# Fitting an antibody to an AlpA family phage regulatory protein

How does an antibody cover a greasy surface when charged side chains stand all around it? This site on a bacterial AlpA family phage regulatory protein mixes leucines, which favor burial, with acids and arginines, which need water or a polar partner.

The target sequence is: MRILSKRQVKELVLYSPQHIARLEKAGQFPKRVQLGPSRVGWVEDEALDWLQKRLEARDEPVRHS

The starting antibody Fv is: VH: EVQLVQSGAEVKKPGESLKISCKGSGYTSTIIFIGWVRQMPGKGLEWMGIINFDEAGSRYSPSFQGQVTISADKSITTAYLQWSSLKASDTAMYYCARPLGRKRPKSNHWGQGTLVTVSS VL: DIVMTQTPLSSPVTLGQPASISCRSSQSLQSKNGKRYLYWLQQRPGQPPRLLIYEASKATSGVPDRFSGSGAGTDFTLKISRVEAEDVGVYYCMQDYFIRTTFGGGTKVEIK

Every structure and outcome here is a model's prediction, and none comes from an experiment. Antibody residues carry H: or L: for the heavy or light chain, and target residues have no prefix. Numbering is sequential along each chain. Each candidate is built on the current lead and compared with it, beginning with the starting Fv.

## The heavy-chain loops and CDR-L3

Can H:K103E out-bind the starting design? No, it is predicted to tie. H:Lys103 rests against Glu56 and hydrogen-bonds to it through its own backbone, while the glutamate keeps no lasting contact. That interaction apparently adds little, and the lysine stays.

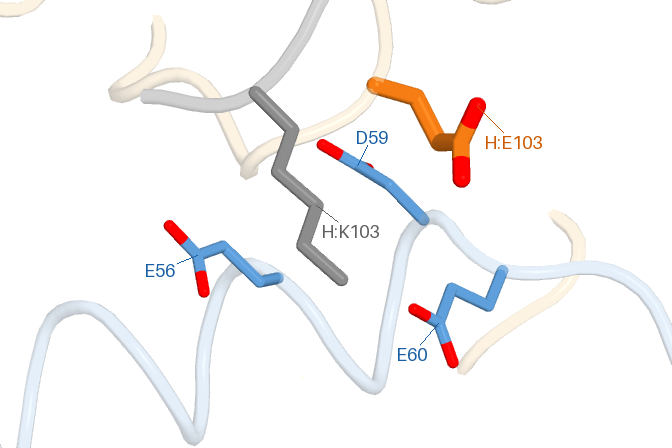
H:K103E is shown near Glu56, Asp59 and Glu60, with the old side chain gray, the new one orange and target residues blue. Dashes in these pictures mark polar contacts in a single prediction; only those that persist from model to model count as bonds in the text.

What happens to binding with H:N52D + H:R98G? It is predicted to go down. In the lead, H:Asn52 hydrogen-bonds to the Leu14 backbone and touches Leu14 and Tyr15, while H:Arg98 pairs with Asp59, though near the like charge of Arg58. The candidate cannot be placed reliably, and either mutation could be responsible.

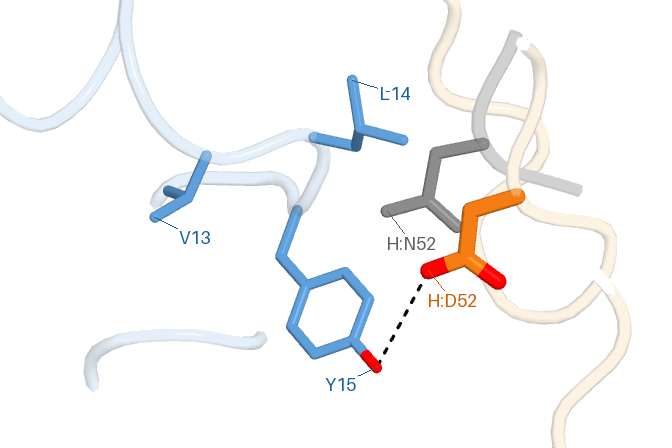
H:N52D is shown with Val13, Leu14 and Tyr15.

Is H:I31D + H:P99V a poorer binder than the current lead? No, it is modelled as equivalent. H:Asp31 replaces packing against Arg54 with a salt bridge and hydrogen-bonds to Tyr15, but H:Val99 loses the proline's backbone bond to Arg58. The antibody also shifts, and CDR-H2 gives up packing on Leu14 and Tyr15. Gains and losses may cancel, and the lead is unchanged.

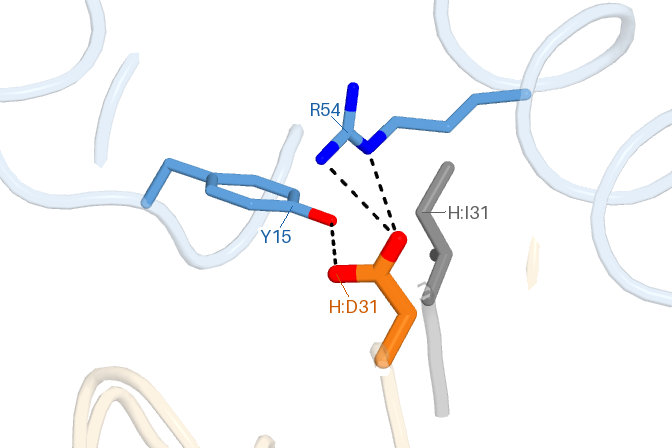
H:I31D is shown with Tyr15 and Arg54.

Can H:S29F + L:F98L out-bind the current lead? Yes, by prediction it can. H:Phe29 loses the serine's contact with Arg58, while L:Leu98 keeps the phenylalanine's partners, Leu12 and Leu48, and adds Glu44. CDR-H2 gains hydrogen bonds to the backbones of Val13 and Ser16. A smaller hydrophobe in CDR-L3 may let the antibody settle better, but neither mutation is tested alone. Both are carried forward.

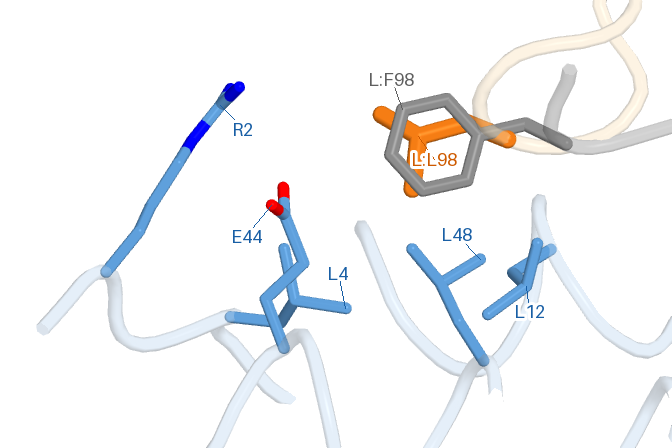
L:F98L is shown with Arg2, Leu4, Leu12, Glu44 and Leu48.

What does H:N52I do to binding? Predicted binding falls sharply. H:Asn52 now hydrogen-bonds to the Val13 backbone and lies against Leu14, whereas the isoleucine variant finds no dependable placement. An amide can donate a hydrogen bond, which neither isoleucine nor the earlier aspartate side chain can do, so this position probably needs a donor.

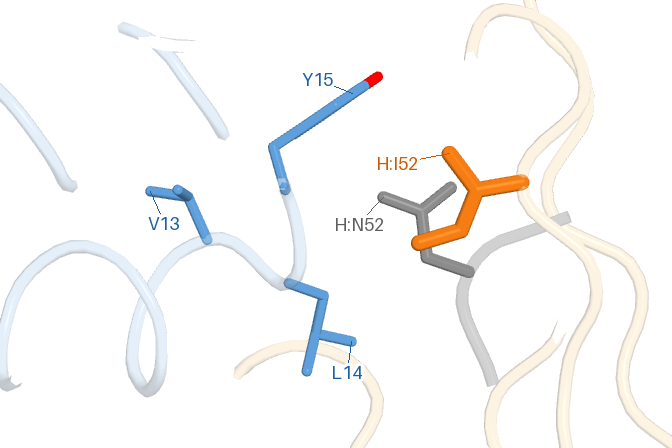
H:N52I is shown with Val13, Leu14 and Tyr15.

Is H:F33V + H:L100F a poorer binder than the current lead? Yes, it is computed to be poorer. H:Phe33 spans Val13, Leu14, Leu51 and Leu55, while H:Leu100 only grazes Leu55. Valine may be too short or the new ring too bulky; with no trustworthy structure for the pair, we cannot tell.

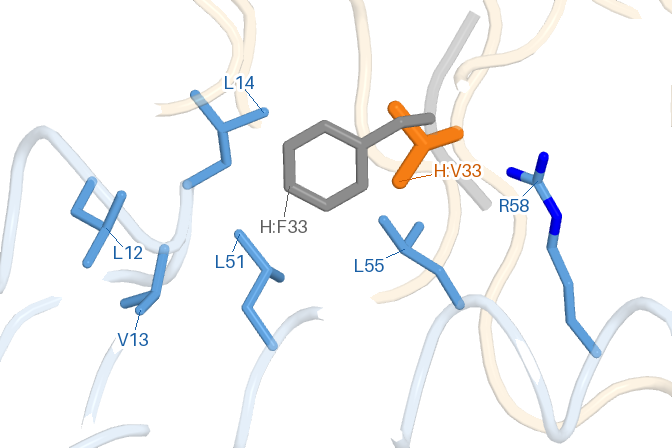
H:F33V is shown with Val13, Leu14, Leu51 and Leu55.

## CDR-L1 and the leucine-rich face

Can L:K32S out-bind the current lead? Yes, by a wide predicted margin. L:Lys32 bonds to Asp45 through its backbone. The serine instead hydrogen-bonds to the Arg2 backbone, while L:Ser31 picks up Asp45 and L:Tyr97 bonds to Arg2. A small, neutral side chain plausibly approaches that arginine more easily than lysine, allowing this network to form. The mutation joins the lead.

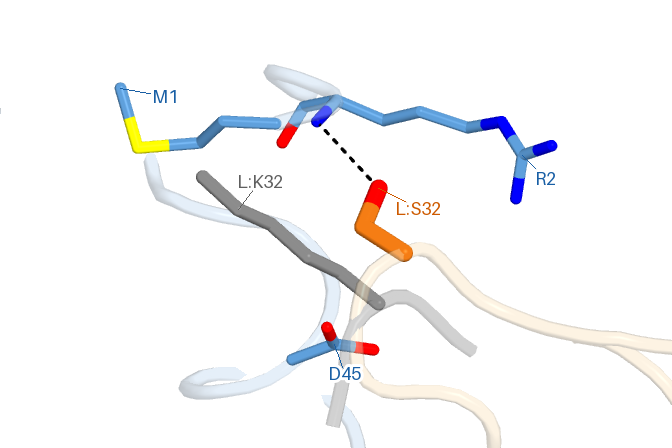
L:K32S is shown with Met1, Arg2 and Asp45.

What happens to binding with H:F33L + H:G101Y? It is expected to go up. H:Leu33 retains only Leu51 from the phenylalanine's partners. Where H:Gly101 merely brushes Gln52 and Glu56, however, tyrosine lies across Leu48, Leu51 and Gln52. H:Ile50 also reaches Leu14, and H:Arg102 moves from Gln52 to Leu55. The pair seems to redistribute the covering of the leucines, though their separate contributions are unknown. Both are kept.

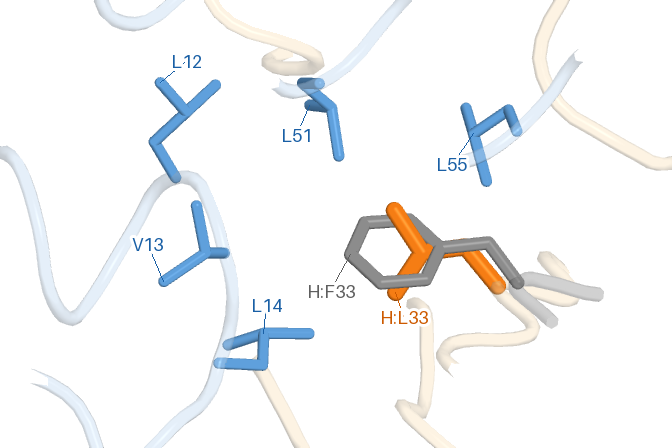
H:F33L is shown with Leu12, Val13, Leu14, Leu51 and Leu55.

Is L:L98R a poorer binder than the current lead? Yes, far poorer in the model. L:Leu98 nestles among Leu4, Leu12, Glu44 and Leu48. Arginine forms a salt bridge with Glu44, but loses Leu4 and Leu48 and brings its charge close to Arg2. The bridge probably cannot repay the lost packing and the repulsion.

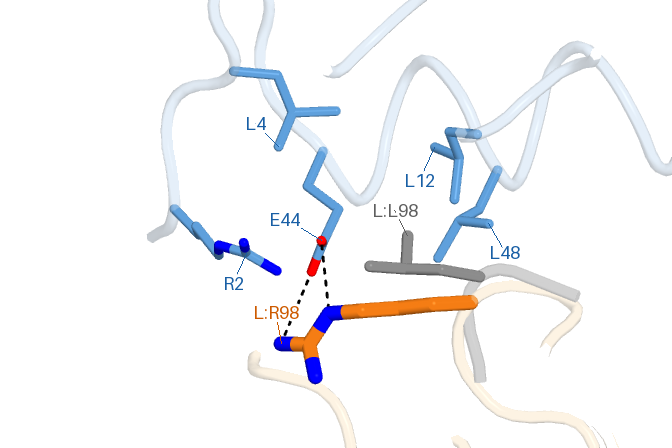
L:L98R is shown with Arg2, Leu4, Leu12, Glu44 and Leu48.

## The heavy chain around Tyr15 and Arg58

Can H:I32R out-bind the current lead? No, it is predicted to fall far short. H:Ile32 leans on Arg58, whereas the arginine loses that contact and sits near Arg54. Adding positive charge beside this basic stretch of helix is the likely problem.

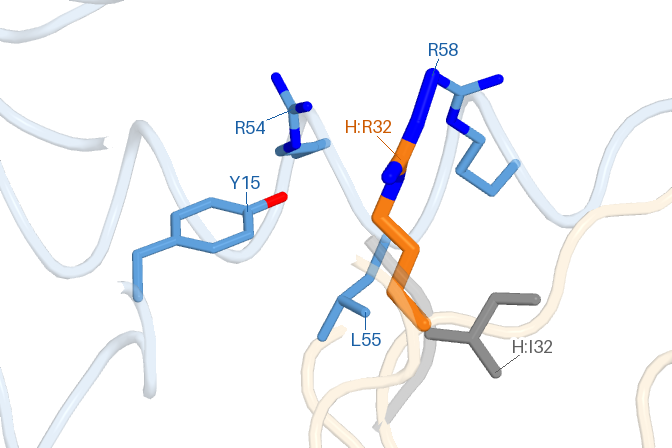
H:I32R is shown with Tyr15, Arg54, Leu55 and Arg58.

What becomes of binding with H:D54M? It drops steeply in the prediction. H:Asp54 both touches Tyr15 and hydrogen-bonds to it, and methionine preserves only the touch. This suggests that the tyrosine needs a polar partner as well as a surface to rest against.

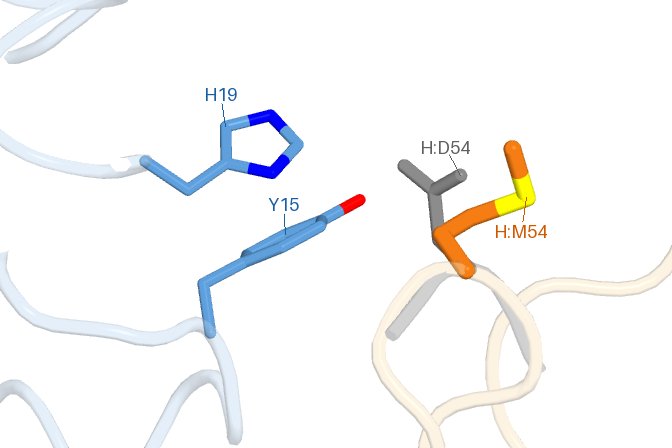
H:D54M is shown with Tyr15 and His19.

Is H:I32E + H:Y101R a poorer binder than the current lead? Yes, it is modelled as much poorer. H:Glu32 loses the isoleucine's contact with Arg58 and finds no stable partner, despite its complementary charge. H:Arg101 leaves Leu48, Leu51 and Gln52 for Glu56 and a salt bridge with Asp59. Lost packing at either position could explain the decline.

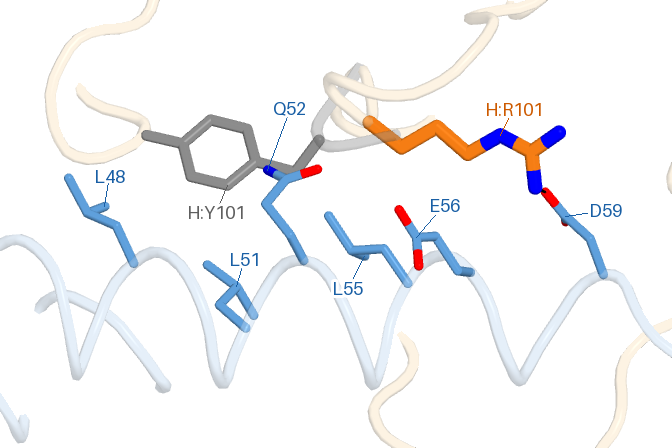
H:Y101R is shown with Leu48, Leu51, Gln52, Leu55, Glu56 and Asp59.

Can H:R59Q out-bind the current lead? No, its computed binding falls short. Glutamine keeps the arginine's hydrogen bond to the Glu11 backbone but no longer packs against that residue. Farther off, H:Arg102 trades packing on Leu55, Glu56 and Asp59 for a salt bridge with Asp49. The hydrogen bond thus appears to be only part of what H:Arg59 supplies.

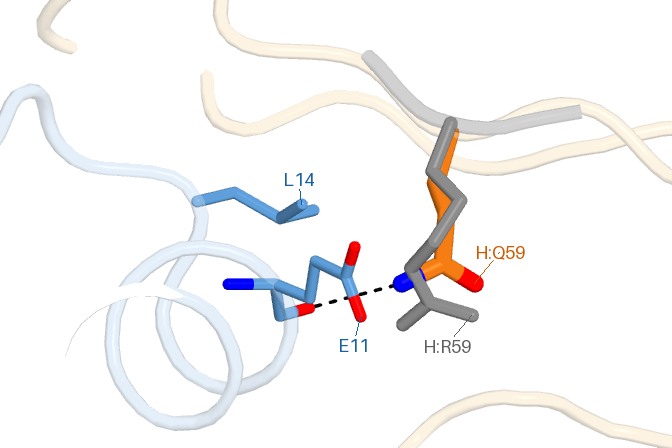
H:R59Q is shown with Glu11 and Leu14.

## The light-chain rim and the CDR-H2 flank

What happens to binding with L:S31R? It is predicted to weaken greatly. L:Ser31 hydrogen-bonds to Asp45; arginine bonds to that residue's backbone and lies against Asp45 and Leu48. Across the interface, though, H:Ile50 loses Leu14, H:Asn52 loses its bond to Val13, and H:Glu55 loses its salt bridge with Arg22. Accommodating the long side chain may cost the heavy chain its fit.

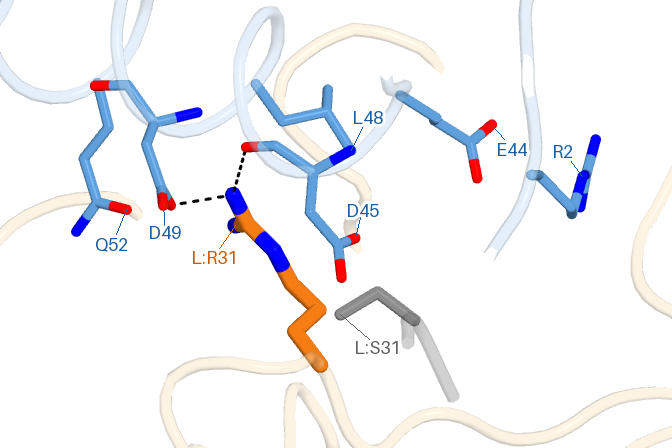
L:S31R is shown with Arg2, Glu44, Asp45, Leu48, Asp49 and Gln52.

Is H:G57V + L:Y97R a poorer binder than the current lead? Yes, far poorer by prediction. H:Val57 makes fuller contact with Leu14 than glycine does. But L:Tyr97 hydrogen-bonds to both Arg2 and Glu44, and its replacement scarcely reaches Glu44. CDR-L1 also loses its bonds to Arg2. Disruption of this network is a plausible cause, although the valine may contribute.

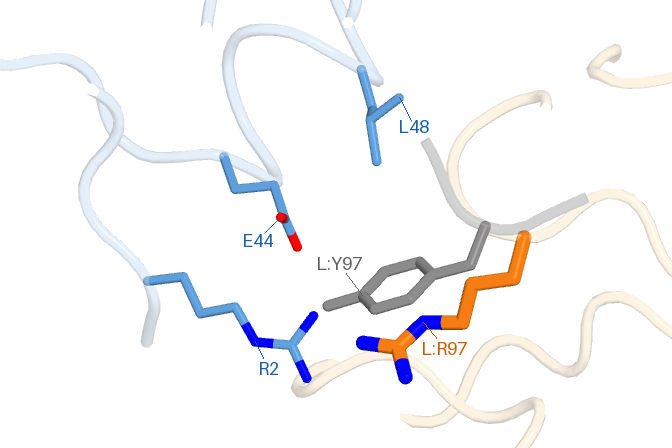
L:Y97R is shown with Arg2, Glu44 and Leu48.

Can H:R59P out-bind the current lead? No, it falls far short in the model. Proline touches Leu14 but provides neither the arginine's hydrogen bond nor its packing at Glu11. The antibody shifts, and H:Asn52 lets go of Val13 and Leu14. Glutamine keeps the bond and suffers less, which suggests that both interactions with Glu11 matter.

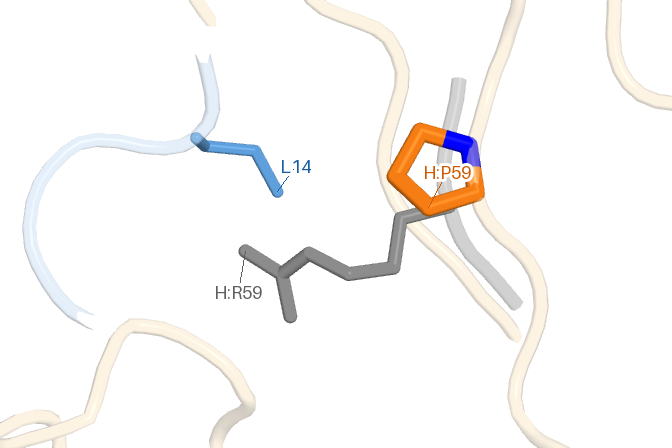
H:R59P is shown with Leu14, with the previous antibody superimposed on the new pose.

## CDR-H1 and CDR-H3 along the helix

What does H:T30D + H:P105D do to binding? It is expected to lower it. H:Asp30 turns the threonine's hydrogen bond with Arg58 into a salt bridge, and neither H:Pro105 nor its replacement holds a steady contact. Meanwhile H:Tyr101 comes off Leu48 and Leu51 as H:Leu100 moves onto Leu51 and Leu55. Removing proline might reshape CDR-H3, but the pair leaves the cause open.

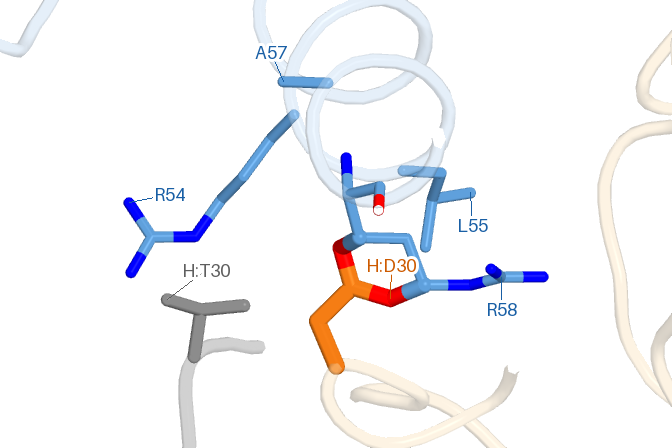
H:T30D is shown with Arg54, Leu55, Ala57 and Arg58, with the previous antibody superimposed on the new pose.

Is H:P99M a poorer binder than the current lead? Yes, it is computed to be much poorer. H:Pro99 only skims Leu55, and methionine has no lasting contact, so local contacts do not explain the loss. CDR-L1's bonds to Arg2 also disappear, perhaps because the proline supports a loop shape that helps position both chains.

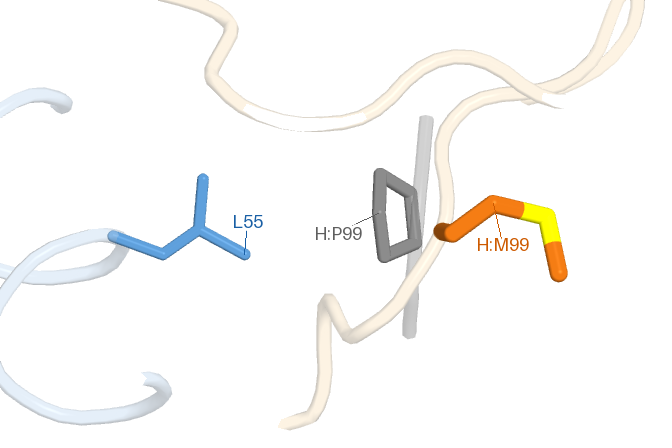
H:P99M is shown with Leu55.

## The whole interface

The best design combines H:S29F + H:F33L + H:G101Y + L:K32S + L:F98L. It is predicted to bind far better than the start, with moderate confidence in the modelled interface.

Its sequence is: VH: EVQLVQSGAEVKKPGESLKISCKGSGYTFTIILIGWVRQMPGKGLEWMGIINFDEAGSRYSPSFQGQVTISADKSITTAYLQWSSLKASDTAMYYCARPLYRKRPKSNHWGQGTLVTVSS VL: DIVMTQTPLSSPVTLGQPASISCRSSQSLQSSNGKRYLYWLQQRPGQPPRLLIYEASKATSGVPDRFSGSGAGTDFTLKISRVEAEDVGVYYCMQDYLIRTTFGGGTKVEIK

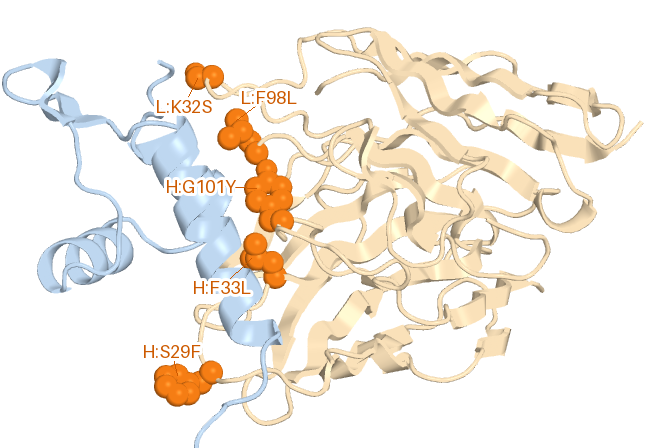
The final complex is shown with the target pale blue, the antibody pale orange and side chains that differ from the start as orange spheres.

What, then, does this target want? Over its leucines, the predictions favor hydrophobic or aromatic side chains: L:Leu98 against Leu4, Leu12 and Leu48, and H:Tyr101 with H:Leu33 around Leu51.

Around that center, they favor well-placed polar groups. The heavy chain offers the H:Asn52 amide to the Val13 backbone, the H:Asp54 carboxylate to Tyr15, and the long H:Arg59 to Glu11. In the light chain, small L:Ser31 and L:Ser32 join L:Tyr97 in a network with Arg2, Glu44 and Asp45. Keeping H:Ile32 against Arg58 and H:Pro99 within CDR-H3 is also favored.

The predictions disfavor positive charge near Arg2 or Arg54, a bulky replacement for L:Ser31, and nonpolar substitutes for the hydrogen-bonding residues of CDR-H2. They also weigh against gaining a salt bridge at the price of uncovering the leucines.